Fitting a nanobody to a rhodanese domain

A protein surface that mixes charged and polar groups with exposed hydrophobic side chains poses a double problem: a binder has to cover the greasy parts while replacing the hydrogen bonds that the polar parts made with water. The site considered here, on a rhodanese domain-containing protein from Pseudomonadota, was such a surface, and the binder was a nanobody. All structures and binding outcomes below were computed predictions, not measurements.

The target sequence: MIDEKTPQETWLQLKSDVNAILIDVRTPQEWDRIGYPDLLSLGKDVVRVSVQNIVGERNDKFVLDLKAAGIQPEQKLYFICRSGKRSLLAADLAQQAGFHNVINVTDGFEGPADQTGNTGTIAGWLAEKLPAIQPI

The starting nanobody: EVQLVESGGGLVQPGGSLRLSCTTSTSLFSFKKLGWYRQAPGKQRELVASIIGETKTKYADSMKGRFTISRDNARNTVFLEMNNLTTEDTAVYYCNAISPITQYYSKSYWGQGTQVTVSS

This is the structural model for those sequences.
């Protein structure tokens, strides 16, 4: 029902399709501490709209916030979160609201933790070495 | 439509100083966070310094003590004073501003960048 693409497949689509939009649905705390996708070389910017807060409370206005960000129903919407779960929820919410082309980015920005608890090493945007804004 | 315009970049010798300016098209009070980022060739874009609200500043560890971020509210301008520059500071420097739109959506604005080159 919800289509899925890897971070690398997503990068290629963002590069080739003017109507492709990347939406990061993580929290501001995650953006500040971990960083987020950097689309500068593609002439784009990631849209950052949280689907829930740090304690897991849902953004009840998520669809309204997507519209406030200027997202149009005909655009191809790639949703990314930490590891793919929150972004699947976000894609489903957008689809139920009438956004036609929704895609979940598998493995997310950070991906799964390795054996030592570190992320960004096994899978995901960071592990695939795609461009990212670095945090302090 | 918010616009950020950077200026003050250029070529400077090691040990030198530069002041970068970022002029915004709107009041600085409309932003919750203002900052400077940089991107060196082959590297990811990284935070240099930020101001949260009017007075709370943060600096990346490698810039601490050498760089100072400040704001001039009357001129809608954010500054980055850079002292004791080294070749490692060569990068494009970008101004960034964050405007709170809703509780869960804040819009980010970027300038086009200004080049700083530290070379003897």
């Amino acid at each position: 029902m919800i289509d899925e693409k890897t971070p690398q497949e997503t990068w290629l689509q963002l590069k080739s399709d003017v109507n492709a939009i990347l939406i990061d649905v993580r929290t501001p705390q995650e953006w500040d501490r971990i960083g987020y996708p950097d689309l500068l070389s593609l002439g784009k910017d990631v849209v950052r709209v949280s689907v829930q807060n740090i304690v897991g409370e849902r953004n009840d206005k998520f669809v309204l916030d997507l519209k406030a960000a200027g997202i149009q129903p005909e655009q191809k919407l790639y949703f990314i979160c930490r590891s793919g779960k929150r972004s699947l929820l976000a894609a489903d919410l957008a689809q139920q609201a009438g956004f036609h082309n929704v895609i979940n980015v598998t493995d997310g920005f950070e991906g799964p933790a390795d054996q030592t608890g570190n992320t960004g090493t096994i899978a995901g945007w960071l592990a695939e070495k795609l461009p990212a804004i670095q945090p302090i | 439509e918010v616009q950020l315009v950077e200026s003050g970049g250029g070529l400077v010798q090691p040990g030198g100083s530069l002041r970068l300016s970022c002029t915004t098209s709107t009041s600085l009070f409309s932003f919750k966070k203002l900052g400077w980022y940089r991107q060196a060739p082959g590297k990811q874009r990284e935070l240099v310094a930020s101001i949260i609200g009017e007075t709370k500043t943060k600096y990346a560890d490698s810039m601490k003590g050498r760089f100072t971020i400040s704001r001039d509210n009357a001129r809608n301008t954010v500054f980055l004073e850079m002292n004791n520059l080294t070749t490692e500071d060569t990068a494009v420097y970008y101004c960034n501003a964050i405007s709170p739109i809703t509780q869960y959506y804040s819009k980010s604005y970027w300038g086009q960048g200004t080049q700083v080159t530290v070379s003897s």

Residues are numbered sequentially along each chain, not by an antibody scheme. At the start, the binder's framework lay against the target's C-terminal stretch, P131 to I136, and binder R45 formed a salt bridge with target D38. K33 in CDR1 paired with target D32, while CDR3 reached target R48, S50, N53, N59 and D65. Every change below was made in the binder, and each mutant was compared with the baseline, the best design up to that point.

The mutant S108->W ranked better and became the baseline. This CDR3 serine had hydrogen bonded to target R48, whereas tryptophan lay against both R48 and Y36. A broad nonpolar face probably suited the flat guanidinium group and aromatic ring more than a small hydroxyl did.

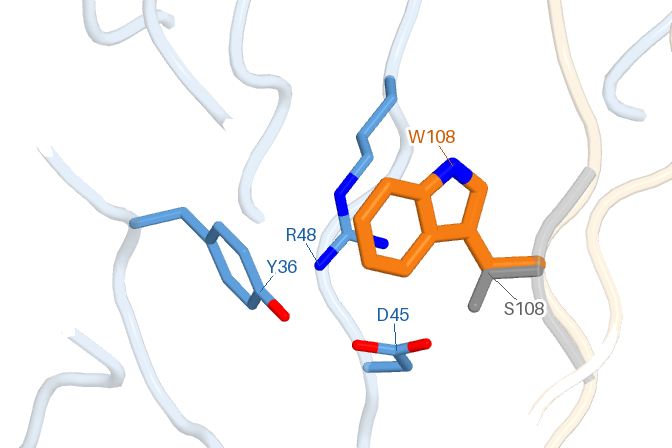
S108->W beside target Y36, D45 and R48, with the old side chain gray, the new one orange and target residues blue, as in all the close-ups. Here and below, any dashes link polar atoms that lie close in one sampled model; only those that persist from model to model count as bonds in the text.

K33->R/Y104->H/Y105->H/W108->R ranked far worse. In the baseline, K33 had paired with target D32, the tyrosines had covered the target around N53 and D65, and W108 had met target R48. The mutant could not be placed reliably, so its contacts were unknown. An arginine facing R48 might have been repelled, but no single change could be blamed.

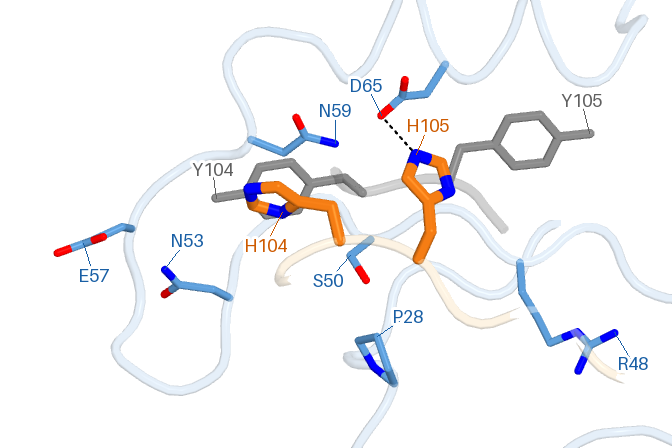
Y104->H/Y105->H near target R48, S50, N53, N59 and D65.

With I101->P/Y104->W/S106->N, the design ranked far worse. In CDR3, P101 reached target P28, where isoleucine had made no lasting contact. W104 extended the tyrosine's footprint to target R58, and N106 hydrogen bonded to target D32, where serine had only grazed R48. However, the binder shifted, separating its Y94 from target L40 and its T102 from target D65. The local gains evidently did not make up for the altered fit.

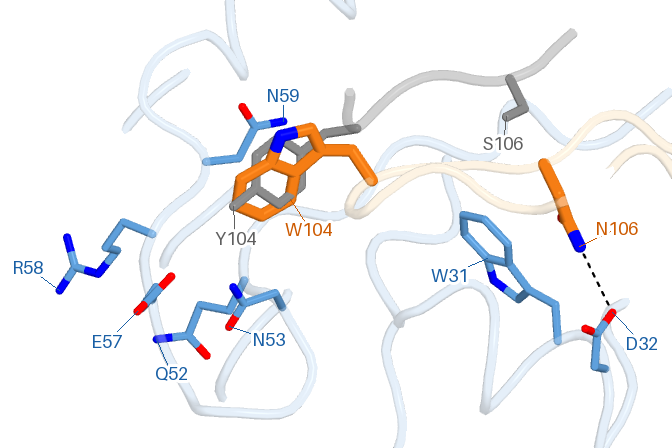
Y104->W/S106->N with target W31, D32, Q52, N53, R58 and N59.

S50->G/Y104->W/S106->N ranked better and was carried forward. Binder position 50, in CDR2, went from no stable contact to brushing target I136. W104 covered the same residues as tyrosine had, and N106 left its marginal contact to lie against target P28 and D32, hydrogen bonding to D32 and R48. The binder moved here too: its K32 gained a salt bridge to target D32, and its K33 bonded to the backbone of target D32 and I136. Glycine may have made room for this arrangement. Since the previous mutant shared the changes at 104 and 106, their value appeared to depend on their company.

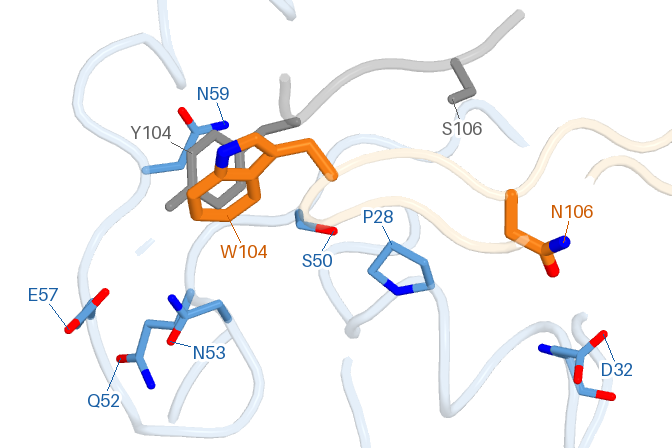
Y104->W/S106->N with target P28, D32, S50, Q52, N53 and N59.

G35->N ranked far worse. This CDR1 glycine had only skimmed target I136, and asparagine made no persistent contact. Nearby, binder K33 lost its hold on I136 and its hydrogen bond to the backbone of target D32. The added side chain probably disturbed the seating of the target's terminus, showing how a residue with little contact could still matter.

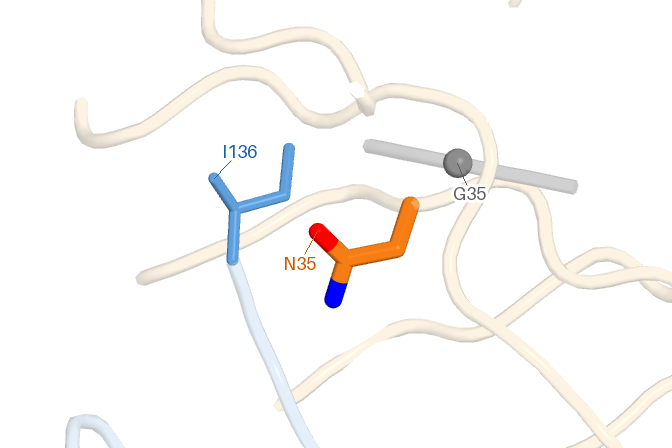
G35->N next to target I136.

The CDR3 mutant I98->S/I101->P/W104->Y/W108->I ranked better and took over as baseline. S98 gave up a contact with target I136. P101 retained isoleucine's contacts with target P28 and D32, though not Q29, and I108 still covered target Y36 and R48, though not I133. The restored Y104 hydrogen bonded to target S50 and the backbone of E57 and R58. Between these changes, binder T102 gained a bond to target Q29 and binder Q103 to target E57. The loop seemed better matched to its polar surroundings, although credit belonged to the set as a whole.

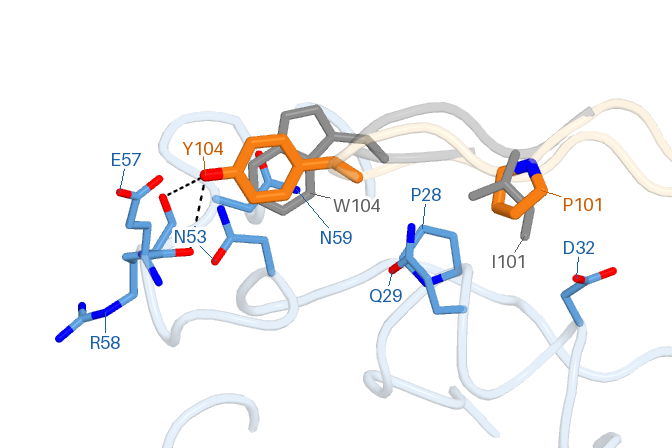
W104->Y/I101->P among target P28, Q29, D32, N53, E57, R58 and N59.

N106->V ranked about the same, and the baseline stayed. Both side chains rested against target P28 and W31, suggesting that the asparagine's amide was dispensable in this version of the loop.

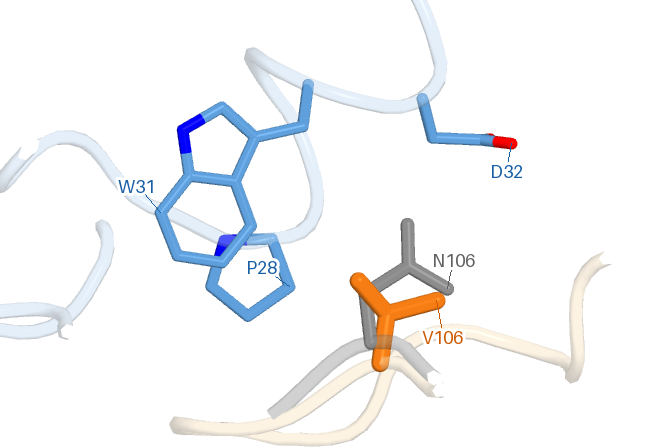
N106->V near target P28, W31 and D32.

P101->S ranked worse. Serine still met target P28 but no longer D32, and the hydrogen bonds from binder T102, Q103 and Y105 to target Q29, E57 and D65 disappeared, despite new ones to S50 and N53. Proline restricts the backbone, so it plausibly held CDR3 in a useful shape as well as supplying nonpolar surface.

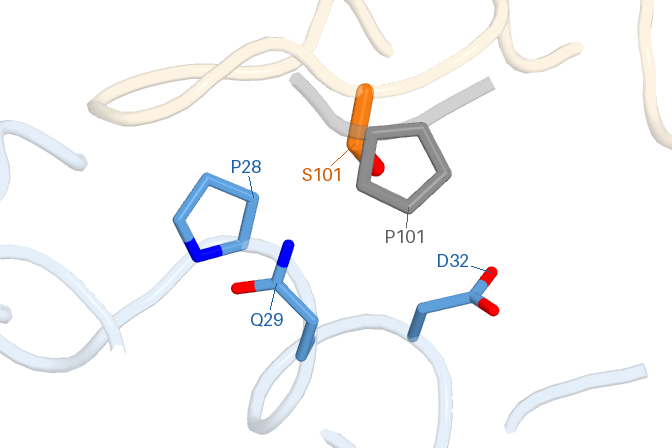
P101->S beside target P28, Q29 and D32.

Y105->G/N106->W/I108->W ranked far worse. Glycine gave up the tyrosine's hydrogen bond and close contact with target D65. W106 added target D32 to its neighbours P28 and W31, and W108 met the same residues as isoleucine had. Binder K33 and P101 each lost an interaction with target D32. Removing the tyrosine or crowding the loop could each have contributed.

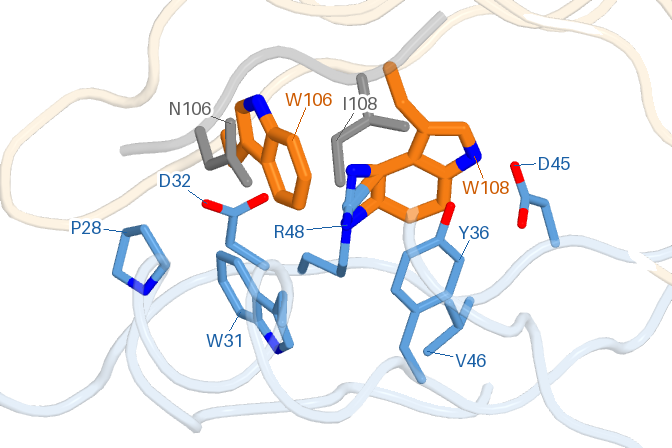
N106->W/I108->W with target P28, W31, D32, Y36 and R48.

T102->S left the ranking essentially unchanged and was not kept. This residue bonded to target Q29 through its own backbone, which serine did equally, so the threonine methyl group appeared to matter little.

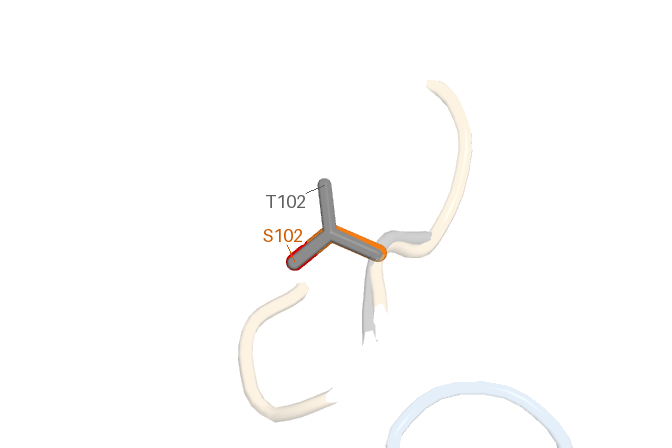
T102->S, with no target residue close enough to be drawn.

K33->T/G50->M/Y104->H/I108->L ranked far worse. No trustworthy complex emerged, leaving only the old contacts to reason from. Threonine could not reproduce the lysine's salt bridge to target D32, and methionine added bulk where glycine had sat near target I136. The changes also replaced the residues facing target N53 and R48, so the cause remained open.

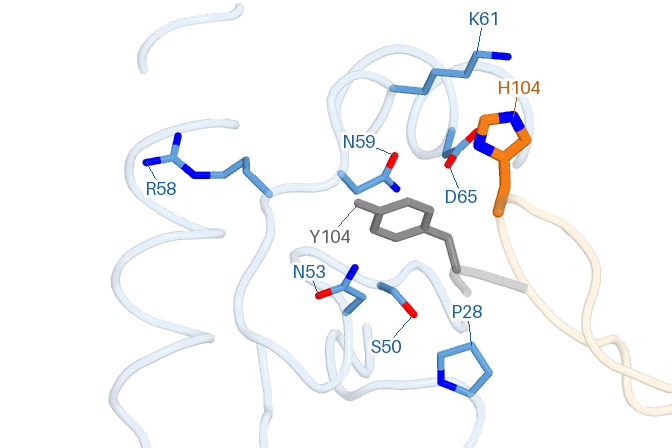
Y104->H, laid onto the baseline's pose, near target S50, N53, R58 and N59.

I51->L/Y104->H/N106->A ranked level with the baseline, which was retained. In CDR2, leucine was as peripheral to target I136 as isoleucine had been, and A106 still reached target P28 and W31. H104 lost the tyrosine's hydrogen bonds but stayed against target Q52, N53 and N59. Histidine could therefore be tolerated here, a caution against blaming it for the earlier losses.

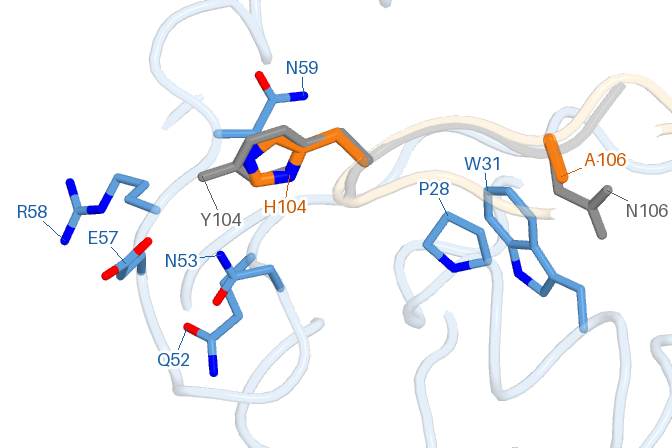
Y104->H/N106->A with target P28, W31, Q52, N53 and N59.

F31->L/K33->A/G50->S/T102->S ranked far worse. Binder position 31, in CDR1, had no regular target contact before or after. A33 still touched target I136 but lost the lysine's salt bridge and hydrogen bonds. The new serine at 50 pressed against I136, while binder Y37 and I52 came away from it, and S102 lost the bond to target Q29. As T102->S had been neutral alone, suspicion fell mainly on the lost charge and the rearrangement around I136.

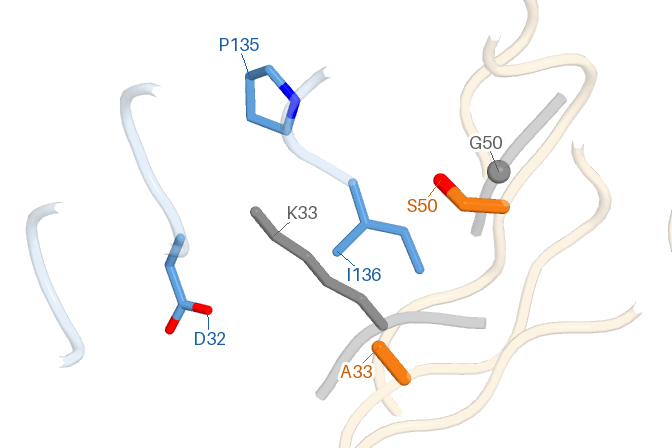
K33->A/G50->S near target D32, P135 and I136.

The combination K33->R/T102->V/Y104->H ranked far worse. Arginine kept the positive charge and the bond to target I136, yet formed no salt bridge with D32. V102 lost hold of target Q29, H104 no longer reached target Q52, E57 or R58, and binder Q103 let go of target N53 and E57. Charge alone apparently did not reproduce the lysine's geometry, though the damage may equally have come from CDR3.

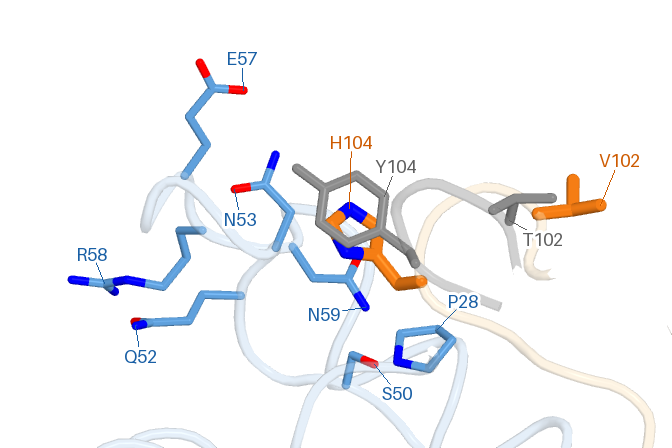
Y104->H/T102->V with target P28, S50, Q52, N53, E57, R58 and N59.

Y104->F made no clear difference to the rank, so tyrosine stayed. Phenylalanine lost the bonds to the backbone of target E57 and R58, but kept its own backbone bond to target S50 and still covered Q52, N53, R58 and N59. The ring seemed more important than its hydroxyl.

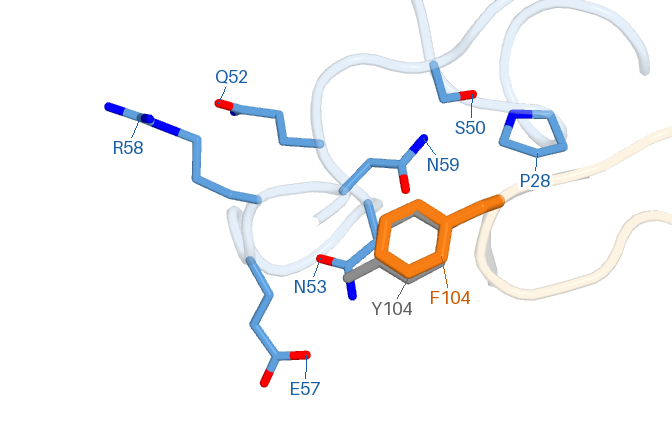
Y104->F among target S50, Q52, N53, E57, R58 and N59.

L34->V/Q103->K/Y105->G/I108->S ranked worse. Position 34 in CDR1 remained at the edge of target I136, and K103 turned the glutamine's hydrogen bond with target E57 into a salt bridge. Meanwhile G105 abandoned target D65, and S108 scarcely reached target Y36 and R48. An exposed ion pair competes with water, and this one probably could not repay the lost contact surface.

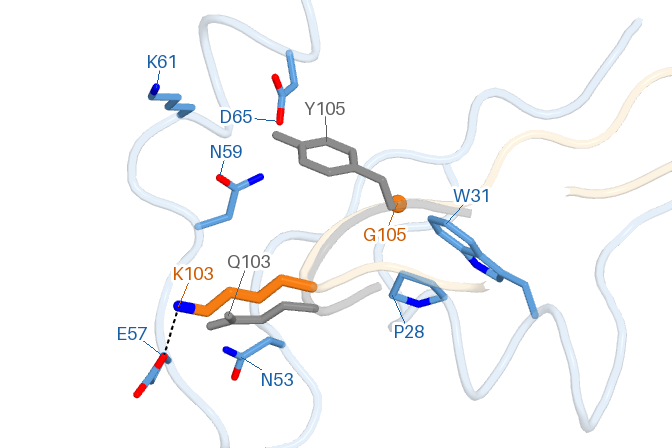
Q103->K/Y105->G with target P28, W31, N53, E57 and D65.

P101->N/Q103->Y/Y104->T ranked far worse. The original residues had engaged target P28, D32 and the stretch from S50 to N59, but all the replacements made only glancing contacts, and binder Y105 lost target D65. Without the proline and the ring at 104, CDR3 seemed unable to settle, and a tyrosine at 103 did not compensate.

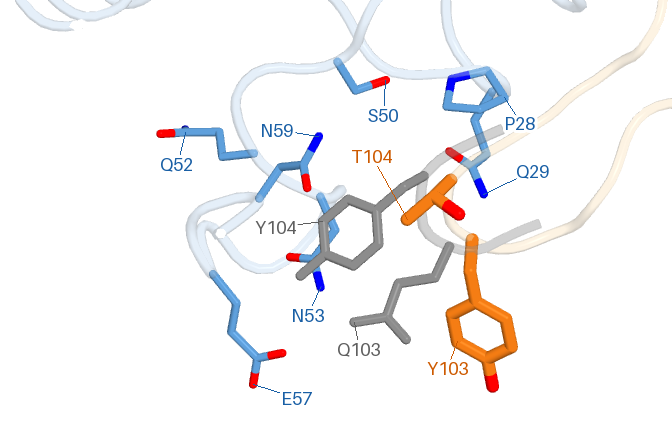
Y104->T/Q103->Y near target P28, Q29, S50, Q52, N53 and N59.

The best design overall was the baseline established by I98->S/I101->P/W104->Y/W108->I. It ranked far better than the start, with a confidently predicted interface, and its net changes were S50->G/I98->S/I101->P/S106->N/S108->I.

Its sequence: EVQLVESGGGLVQPGGSLRLSCTTSTSLFSFKKLGWYRQAPGKQRELVAGIIGETKTKYADSMKGRFTISRDNARNTVFLEMNNLTTEDTAVYYCNASSPPTQYYNKIYWGQGTQVTVSS

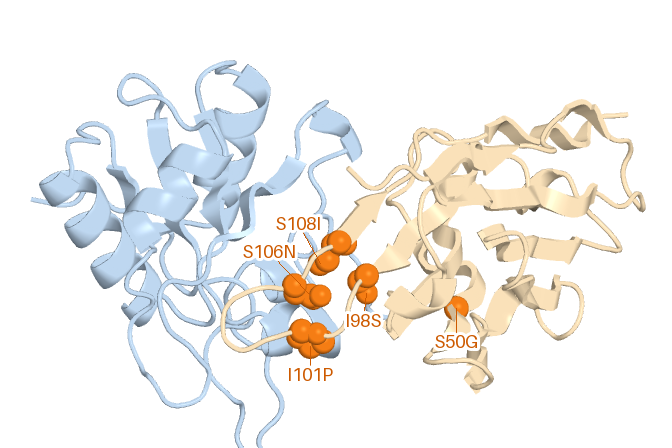
The final complex, with the target pale blue, the binder pale orange and the side chains that differ from the start as orange spheres.

Taken together, the predictions favored a binder that held the target's C-terminal stretch with its framework and spread CDR3 over the neighbouring surface. Binder Y37, R45, L47 and W110 covered target I133 to I136, and R45 paired with target D38, although none of these was varied. Binder K32 and K33 met target D32, with glycines at 35 and 50 apparently leaving room near target I136. In CDR3, the predictions favored proline at 101 against target P28, an aromatic ring at 104 over target Q52, N53 and N59, tyrosine at 105 toward target D65, and a sizeable hydrophobic side chain at 108 against target Y36 and R48. Position 102 accepted serine, and 106 accepted small polar or nonpolar residues.

The clearest changes to avoid were asparagine at 35 and serine at 101, each of which ranked worse alone. Every mutant that replaced K33 or Y105, or enlarged G50, also ranked worse, but always alongside other changes, so those warnings were less certain.